Client: The target is the cell division protein SepF from Cyanobium: MQSPFGDWLPEVVVFHPIGFEDAQAIVEAVRELKTAVVHAGAMDRAEAQRLIDFVAGGVCAIDGQAECLDPLTFVFAPEVIALQRDRPAES

The starting design is a 67-residue minibinder: PPPSFEGKGLAGFYAGVRDVVLEKLPNDPKAKEVLEKLEKIAEMPEEEAKKELVEVAFEVLDILKNQ

Folding the sequences together gives this model.
Amino acid sequence: MQSPFGDWLPEVVVFHPIGFEDAQAIVEAVRELKTAVVHAGAMDRAEAQRLIDFVAGGVCAIDGQAECLDPLTFVFAPEVIALQRDRPAES
Amino acid sequence: PPPSFEGKGLAGFYAGVRDVVLEKLPNDPKAKEVLEKLEKIAEMPEEEAKKELVEVAFEVLDILKNQ
């Protein structure tokens, strides 16, 4: 994490949340222009869904982007990061 | 209805914040204030609503963290 441009350096942070309150740190990371990879596999499925929805909403609210990799794995990126997929969202 | 901010992201976020307040803080004096903010946010244009909802969401999470 050592960079002369810490606030400006695009970073990827991997989160393994264990509770709903972890949502704040994830949204804040994206607000700080970091890309967050979230794997909610340690949480109960229903609670994981609530966390994911909350984070996705917060990220959307700060003009960020969200991609679903699987039901428990998401990538959240700030607007300035080009988040690409190799196929359209459906199919 | 069309999925603007009511889509999975913003709609989920709004509902999540409101549900947390109603379920975890029903008797907290800050809860009434937060719910009033949410009512105003629901009437805002999307760009304005996004900014206000983030602030309210962080306020709610901070209240929960300090319990």

How does it sit?

Consultant: All structures and outcomes here are computed predictions, not measurements. On binder helix 1, L10 meets target A61, F13 covers target F54, G57, G58 and A61, and V17 and V20 touch target F54 and F20 respectively. On helix 3, K50 lies against target A61 and pairs with target D63, while A57, F58 and L61 together cover target F20, Q24, V27, E28 and F54.

Client: Round 1 makes binder substitutions V17I, at target F54, and F58L, where phenylalanine spans target Q24, V27 and E28. What happens?

Consultant: They are expected to help greatly, and both enter the parent sequence, the best design so far. I17 keeps target F54, L58 rests on target V27, and binder E55 gains a salt bridge to target R31. Isoleucine may fill more space while leucine lets helix 3 settle, but their contributions cannot be separated.

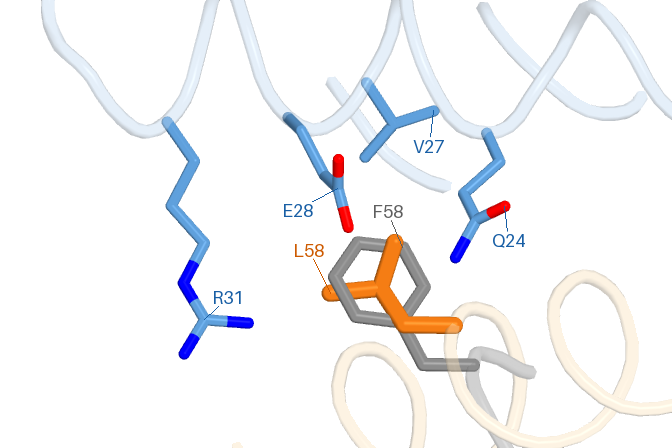
F58L beside target Q24, V27, E28 and R31, with the old side chain gray, the new orange and target residues blue. Here and below, any dashes link polar atoms that lie close in one sampled model; the text goes by what most predictions agree on, which may be fewer bonds.

Client: Round 2 pairs P2H, in a loop without steady target contact, with L61F, where leucine touches target F20, A23, Q24 and F54.

Consultant: This is expected to hurt badly. The binder shifts, and its F61 retains only target Q24 and F54. Binder F5 and L10 gain contacts, but K24, E55 and A57 lose theirs. The ring may fit poorly in leucine's place.

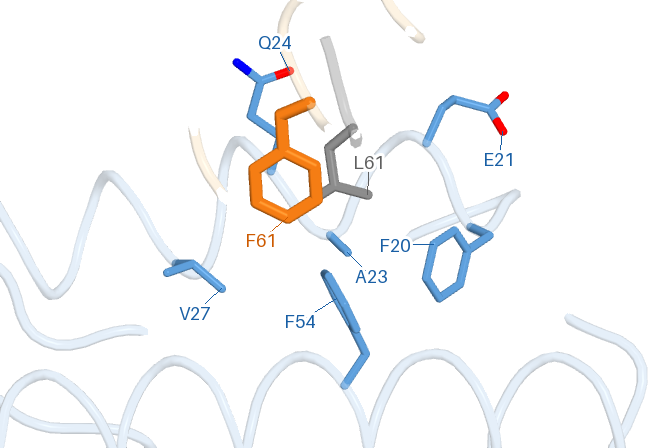
L61F among target F20, A23, Q24 and F54.

Client: Round 3 tries E23P and K24R. Binder E23 pairs with target R50 near target E47, and K24 leans on target F20.

Consultant: The pair should hurt considerably, and the binder has no reliable placement. Proline removes a charge partner and probably disturbs helix 1, though arginine could contribute.

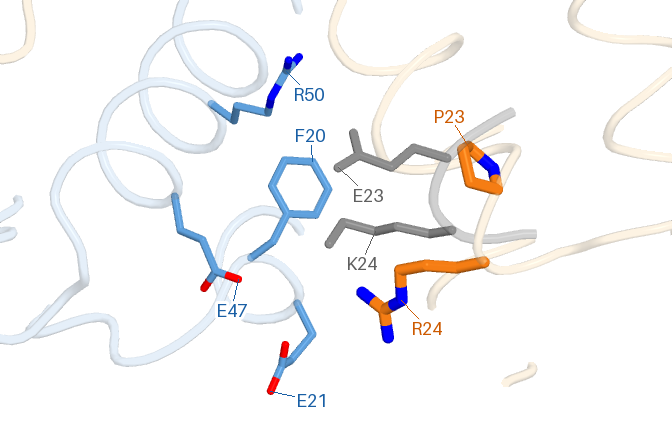
E23P and K24R near target F20, E47 and R50.

Client: What about E23R and E55H in round 4? These glutamates bridge to target R50 and R31 respectively.

Consultant: Expect them to hurt a lot. R23 puts a positive charge beside target R50, and H55 only grazes target R31. Losing both salt bridges is the likely cost.

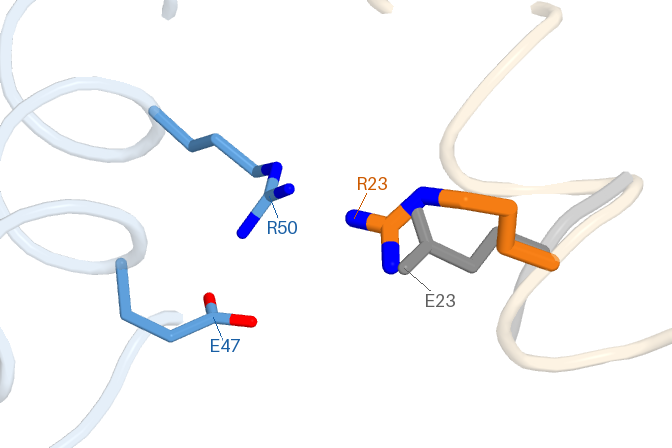
E23R beside target E47 and R50.

Client: Round 5 brings D62E and K65F. Both old residues brush target Q24, and the lysine also skims target E21.

Consultant: Together they are predicted to hurt severely. No dependable pose emerges, so contacts cannot explain it. Phenylalanine may be ill suited to this polar edge.

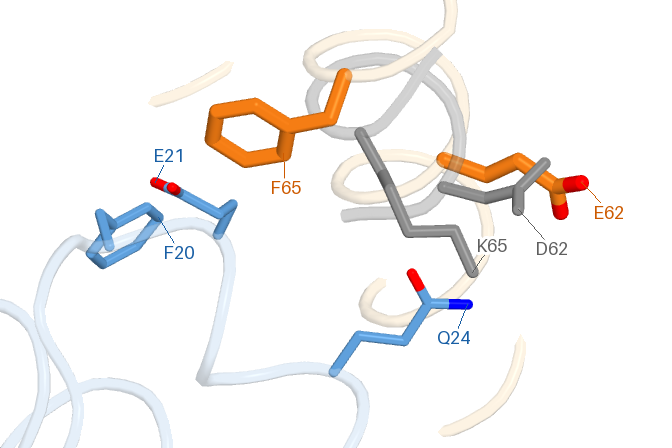
D62E and K65F near target F20, E21 and Q24.

Client: Round 6 combines K50P, at target A61 and D63, with L61I, at target F20, A23, Q24 and F54.

Consultant: That should hurt greatly, leaving the docking uncertain. Proline gives up the salt bridge and may strain helix 3, while isoleucine branches closer to the backbone than leucine and may pack differently.

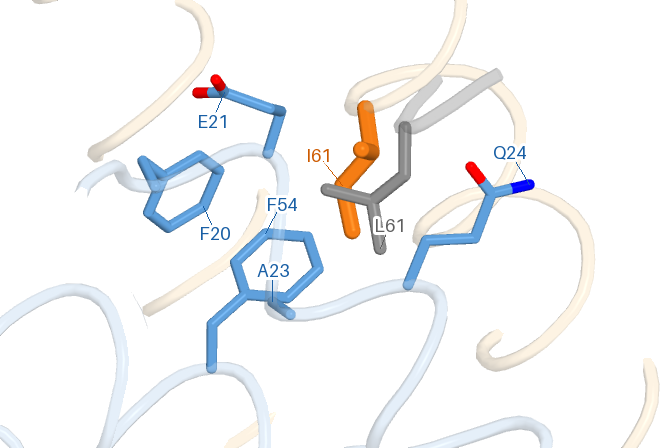
L61I among target F20, A23, Q24 and F54.

Client: Round 7 has G7N, in a loop with no consistent target contact, and D62E, where aspartate just reaches target Q24.

Consultant: These are expected to help, and both join the parent sequence. E62 hydrogen-bonds to target Q24, N7 lightly touches target C60, and binder L10 regains target A61. Glutamate's extra reach may matter, although neither substitution is isolated. Since round 5 also contains D62E, suspicion there falls on K65F.

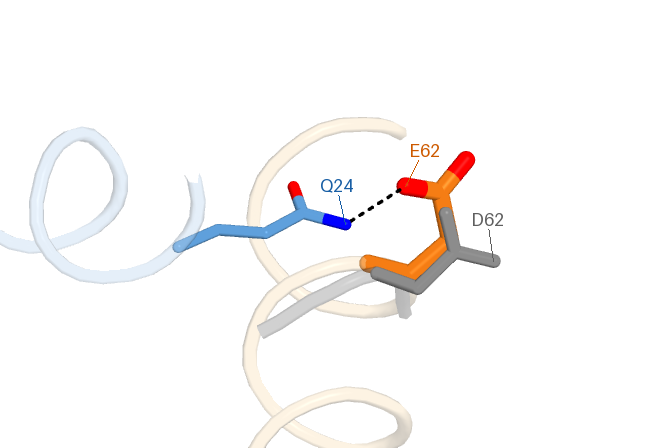
D62E beside target Q24.

Client: Round 8 tries L61G and E62D, replacing the leucine against target F20, A23, Q24 and F54 and the glutamate bonded to Q24.

Consultant: They are predicted to hurt sharply, with no trustworthy pose. Glycine probably leaves a cavity and loosens the helix, and aspartate may fall short of target Q24.

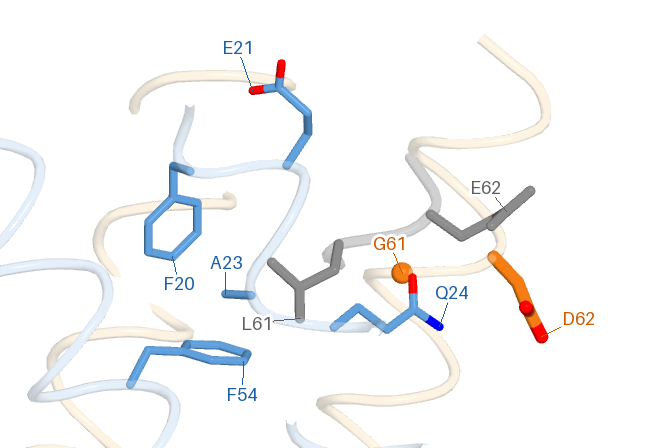
L61G and E62D near target F20, A23, Q24 and F54.

Client: Round 9 makes V20L and A57P. Both old residues contact target F54, and the valine also meets target F20.

Consultant: Expect this to hurt substantially. The binder's position is unresolved. Proline cannot donate a backbone hydrogen bond and may kink helix 3, while leucine could crowd the target's rings.

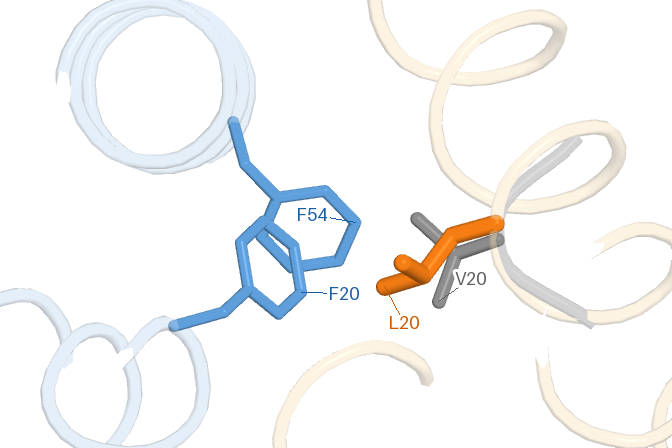
V20L laid onto the parent sequence's pose, beside target F20 and F54.

Client: Round 10 uses K50W and L61W. The lysine contacts target A61 and D63, the leucine target F20, A23, Q24 and F54.

Consultant: The tryptophans should hurt heavily, and no convincing complex appears. They may be too bulky, and neither offers target D63 a charge partner.

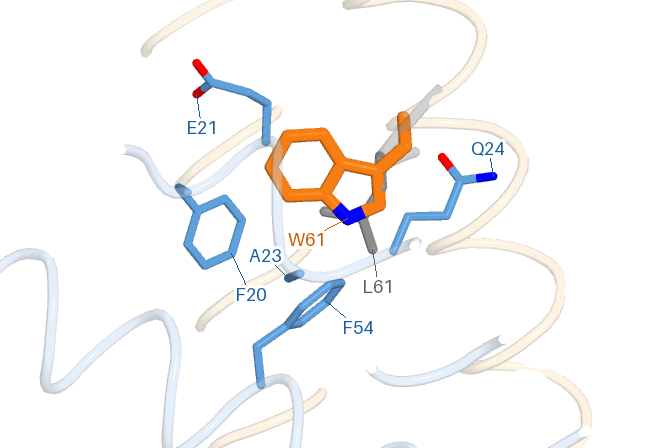
L61W among target F20, A23, Q24 and F54.

Client: In round 11 come L10W, at target A61, and K24L, where lysine lies on target F20 and now pairs with target E47.

Consultant: These are expected to hurt badly, with the binding arrangement unclear. Leucine cannot keep the salt bridge, and tryptophan may not fit against the target helix.

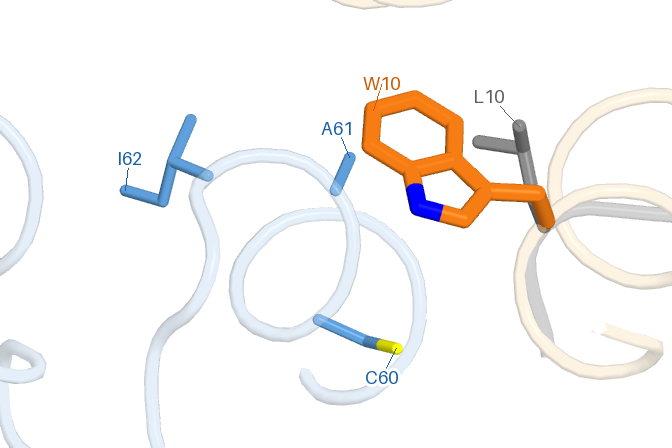
L10W near target C60, A61 and I62.

Client: Round 12 joins V54Y, at target A61 and I62, with L61V, at target F20, A23, Q24 and F54.

Consultant: The prediction is that they hurt greatly. Without a reliable pose, I can only infer that tyrosine overfills one site or valine underfills the other.

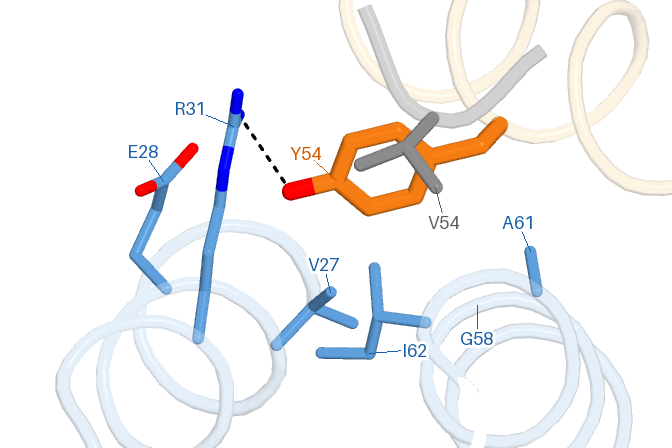
V54Y near target V27, R31, A61 and I62.

Client: How about L64F and K65I in round 13? The leucine rests on target F20, and the lysine grazes target E21 and Q24.

Consultant: They should hurt severely, and the placement becomes doubtful. Phenylalanine may crowd target F20, while isoleucine, like K65F, puts a nonpolar group beside polar neighbors.

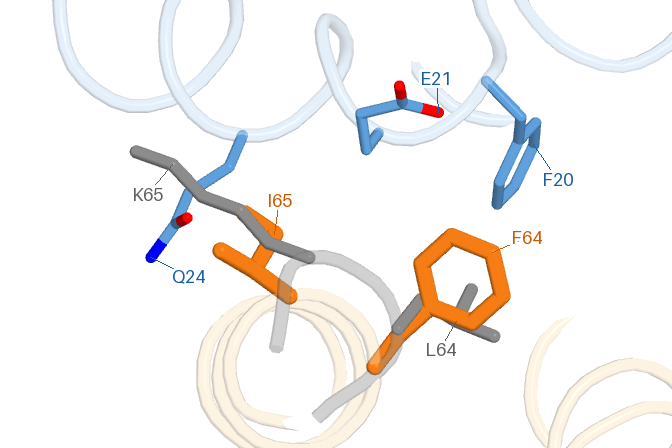
L64F and K65I beside target F20, E21 and Q24.

Client: Round 14 introduces L58Y and L64Y. Binder L58 now spans target Q24, V27 and E28, and L64 meets target F20.

Consultant: This pair is expected to hurt a great deal, yielding no credible pose. Rounds 1 and 13 likewise favor the design with leucine over a ring, suggesting limited room, though each includes another substitution.

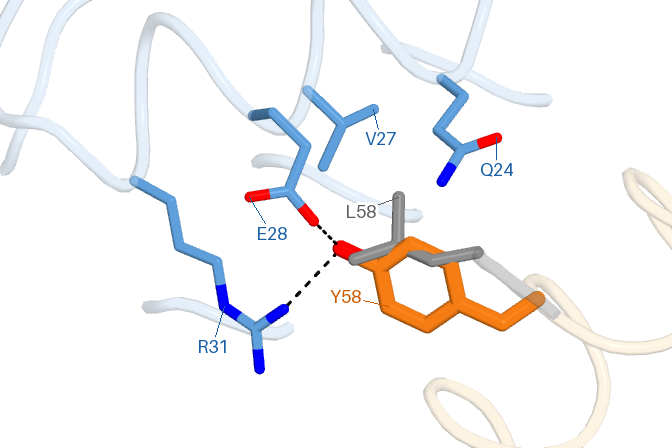
L58Y beside target Q24, V27, E28 and R31.

Client: Round 15 tries K50H, at target A61 and D63, and L58M, at target Q24, V27 and E28.

Consultant: Expect them to hurt considerably, with no settled docking. Histidine is shorter than lysine and mostly neutral, so it probably pairs poorly with target D63. Flexible methionine may also pack less snugly.

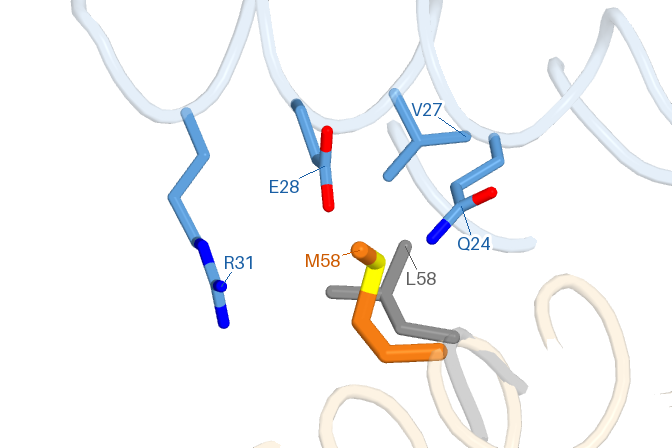
L58M laid onto the parent sequence's pose, near target Q24, V27 and E28.

Client: Round 16 makes I17T, at target F54, and E55K, where glutamate bridges to target R31.

Consultant: These are predicted to hurt greatly, and the pose is uncertain. Threonine brings a hydroxyl into a nonpolar contact, and lysine probably repels target R31.

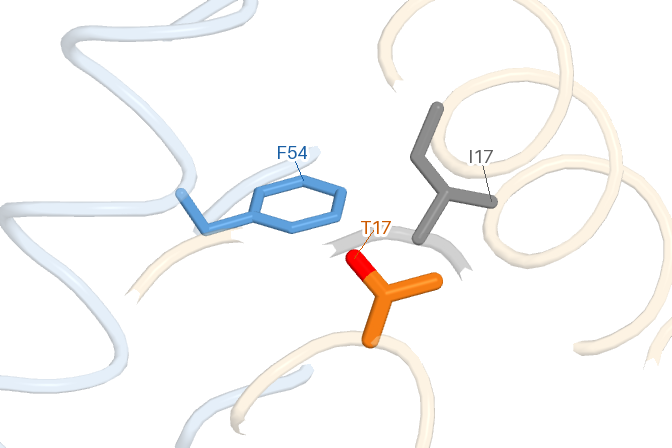
I17T beside target F54.

Client: Which design comes out best overall?

Consultant: The round 7 design, carrying G7N, V17I, F58L and D62E, is predicted to be far better than the start, with a confidently modelled interface. Its sequence is: PPPSFENKGLAGFYAGIRDVVLEKLPNDPKAKEVLEKLEKIAEMPEEEAKKELVEVALEVLEILKNQ

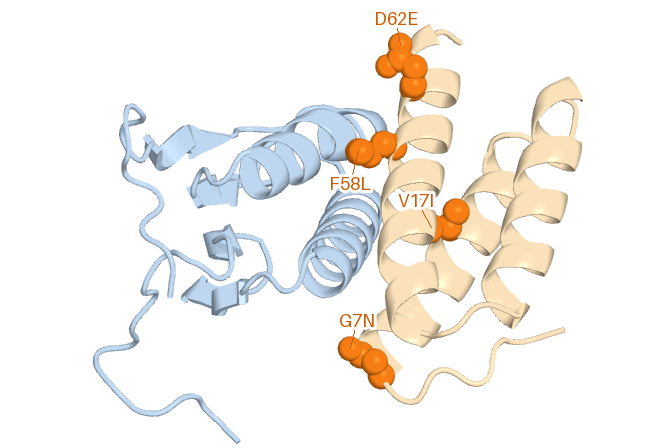
The whole final complex, target pale blue and binder pale orange, with side chains that differ from the start as orange spheres.

Client: What does this target want from a binder?

Consultant: The predictions favor two intact helices with a closely fitted nonpolar face. Binder F13, I17, V20, A57, L61 and L64 cover the patch around target F20 and F54, binder L10 and V54 meet target A61, and binder L58 covers target V27. Apart from aromatic F13 and small A57, these binder side chains are medium-sized and aliphatic.

Around them, the favored design pairs binder K24 with target E47, binder K50 with target D63 and binder E55 with target R31, while binder E62 reaches target Q24.

The predictions argue against helical prolines, new bulky rings, lost or reversed charge pairs, and replacing binder L61. Because substitutions always come in pairs here, each single-position preference remains an inference.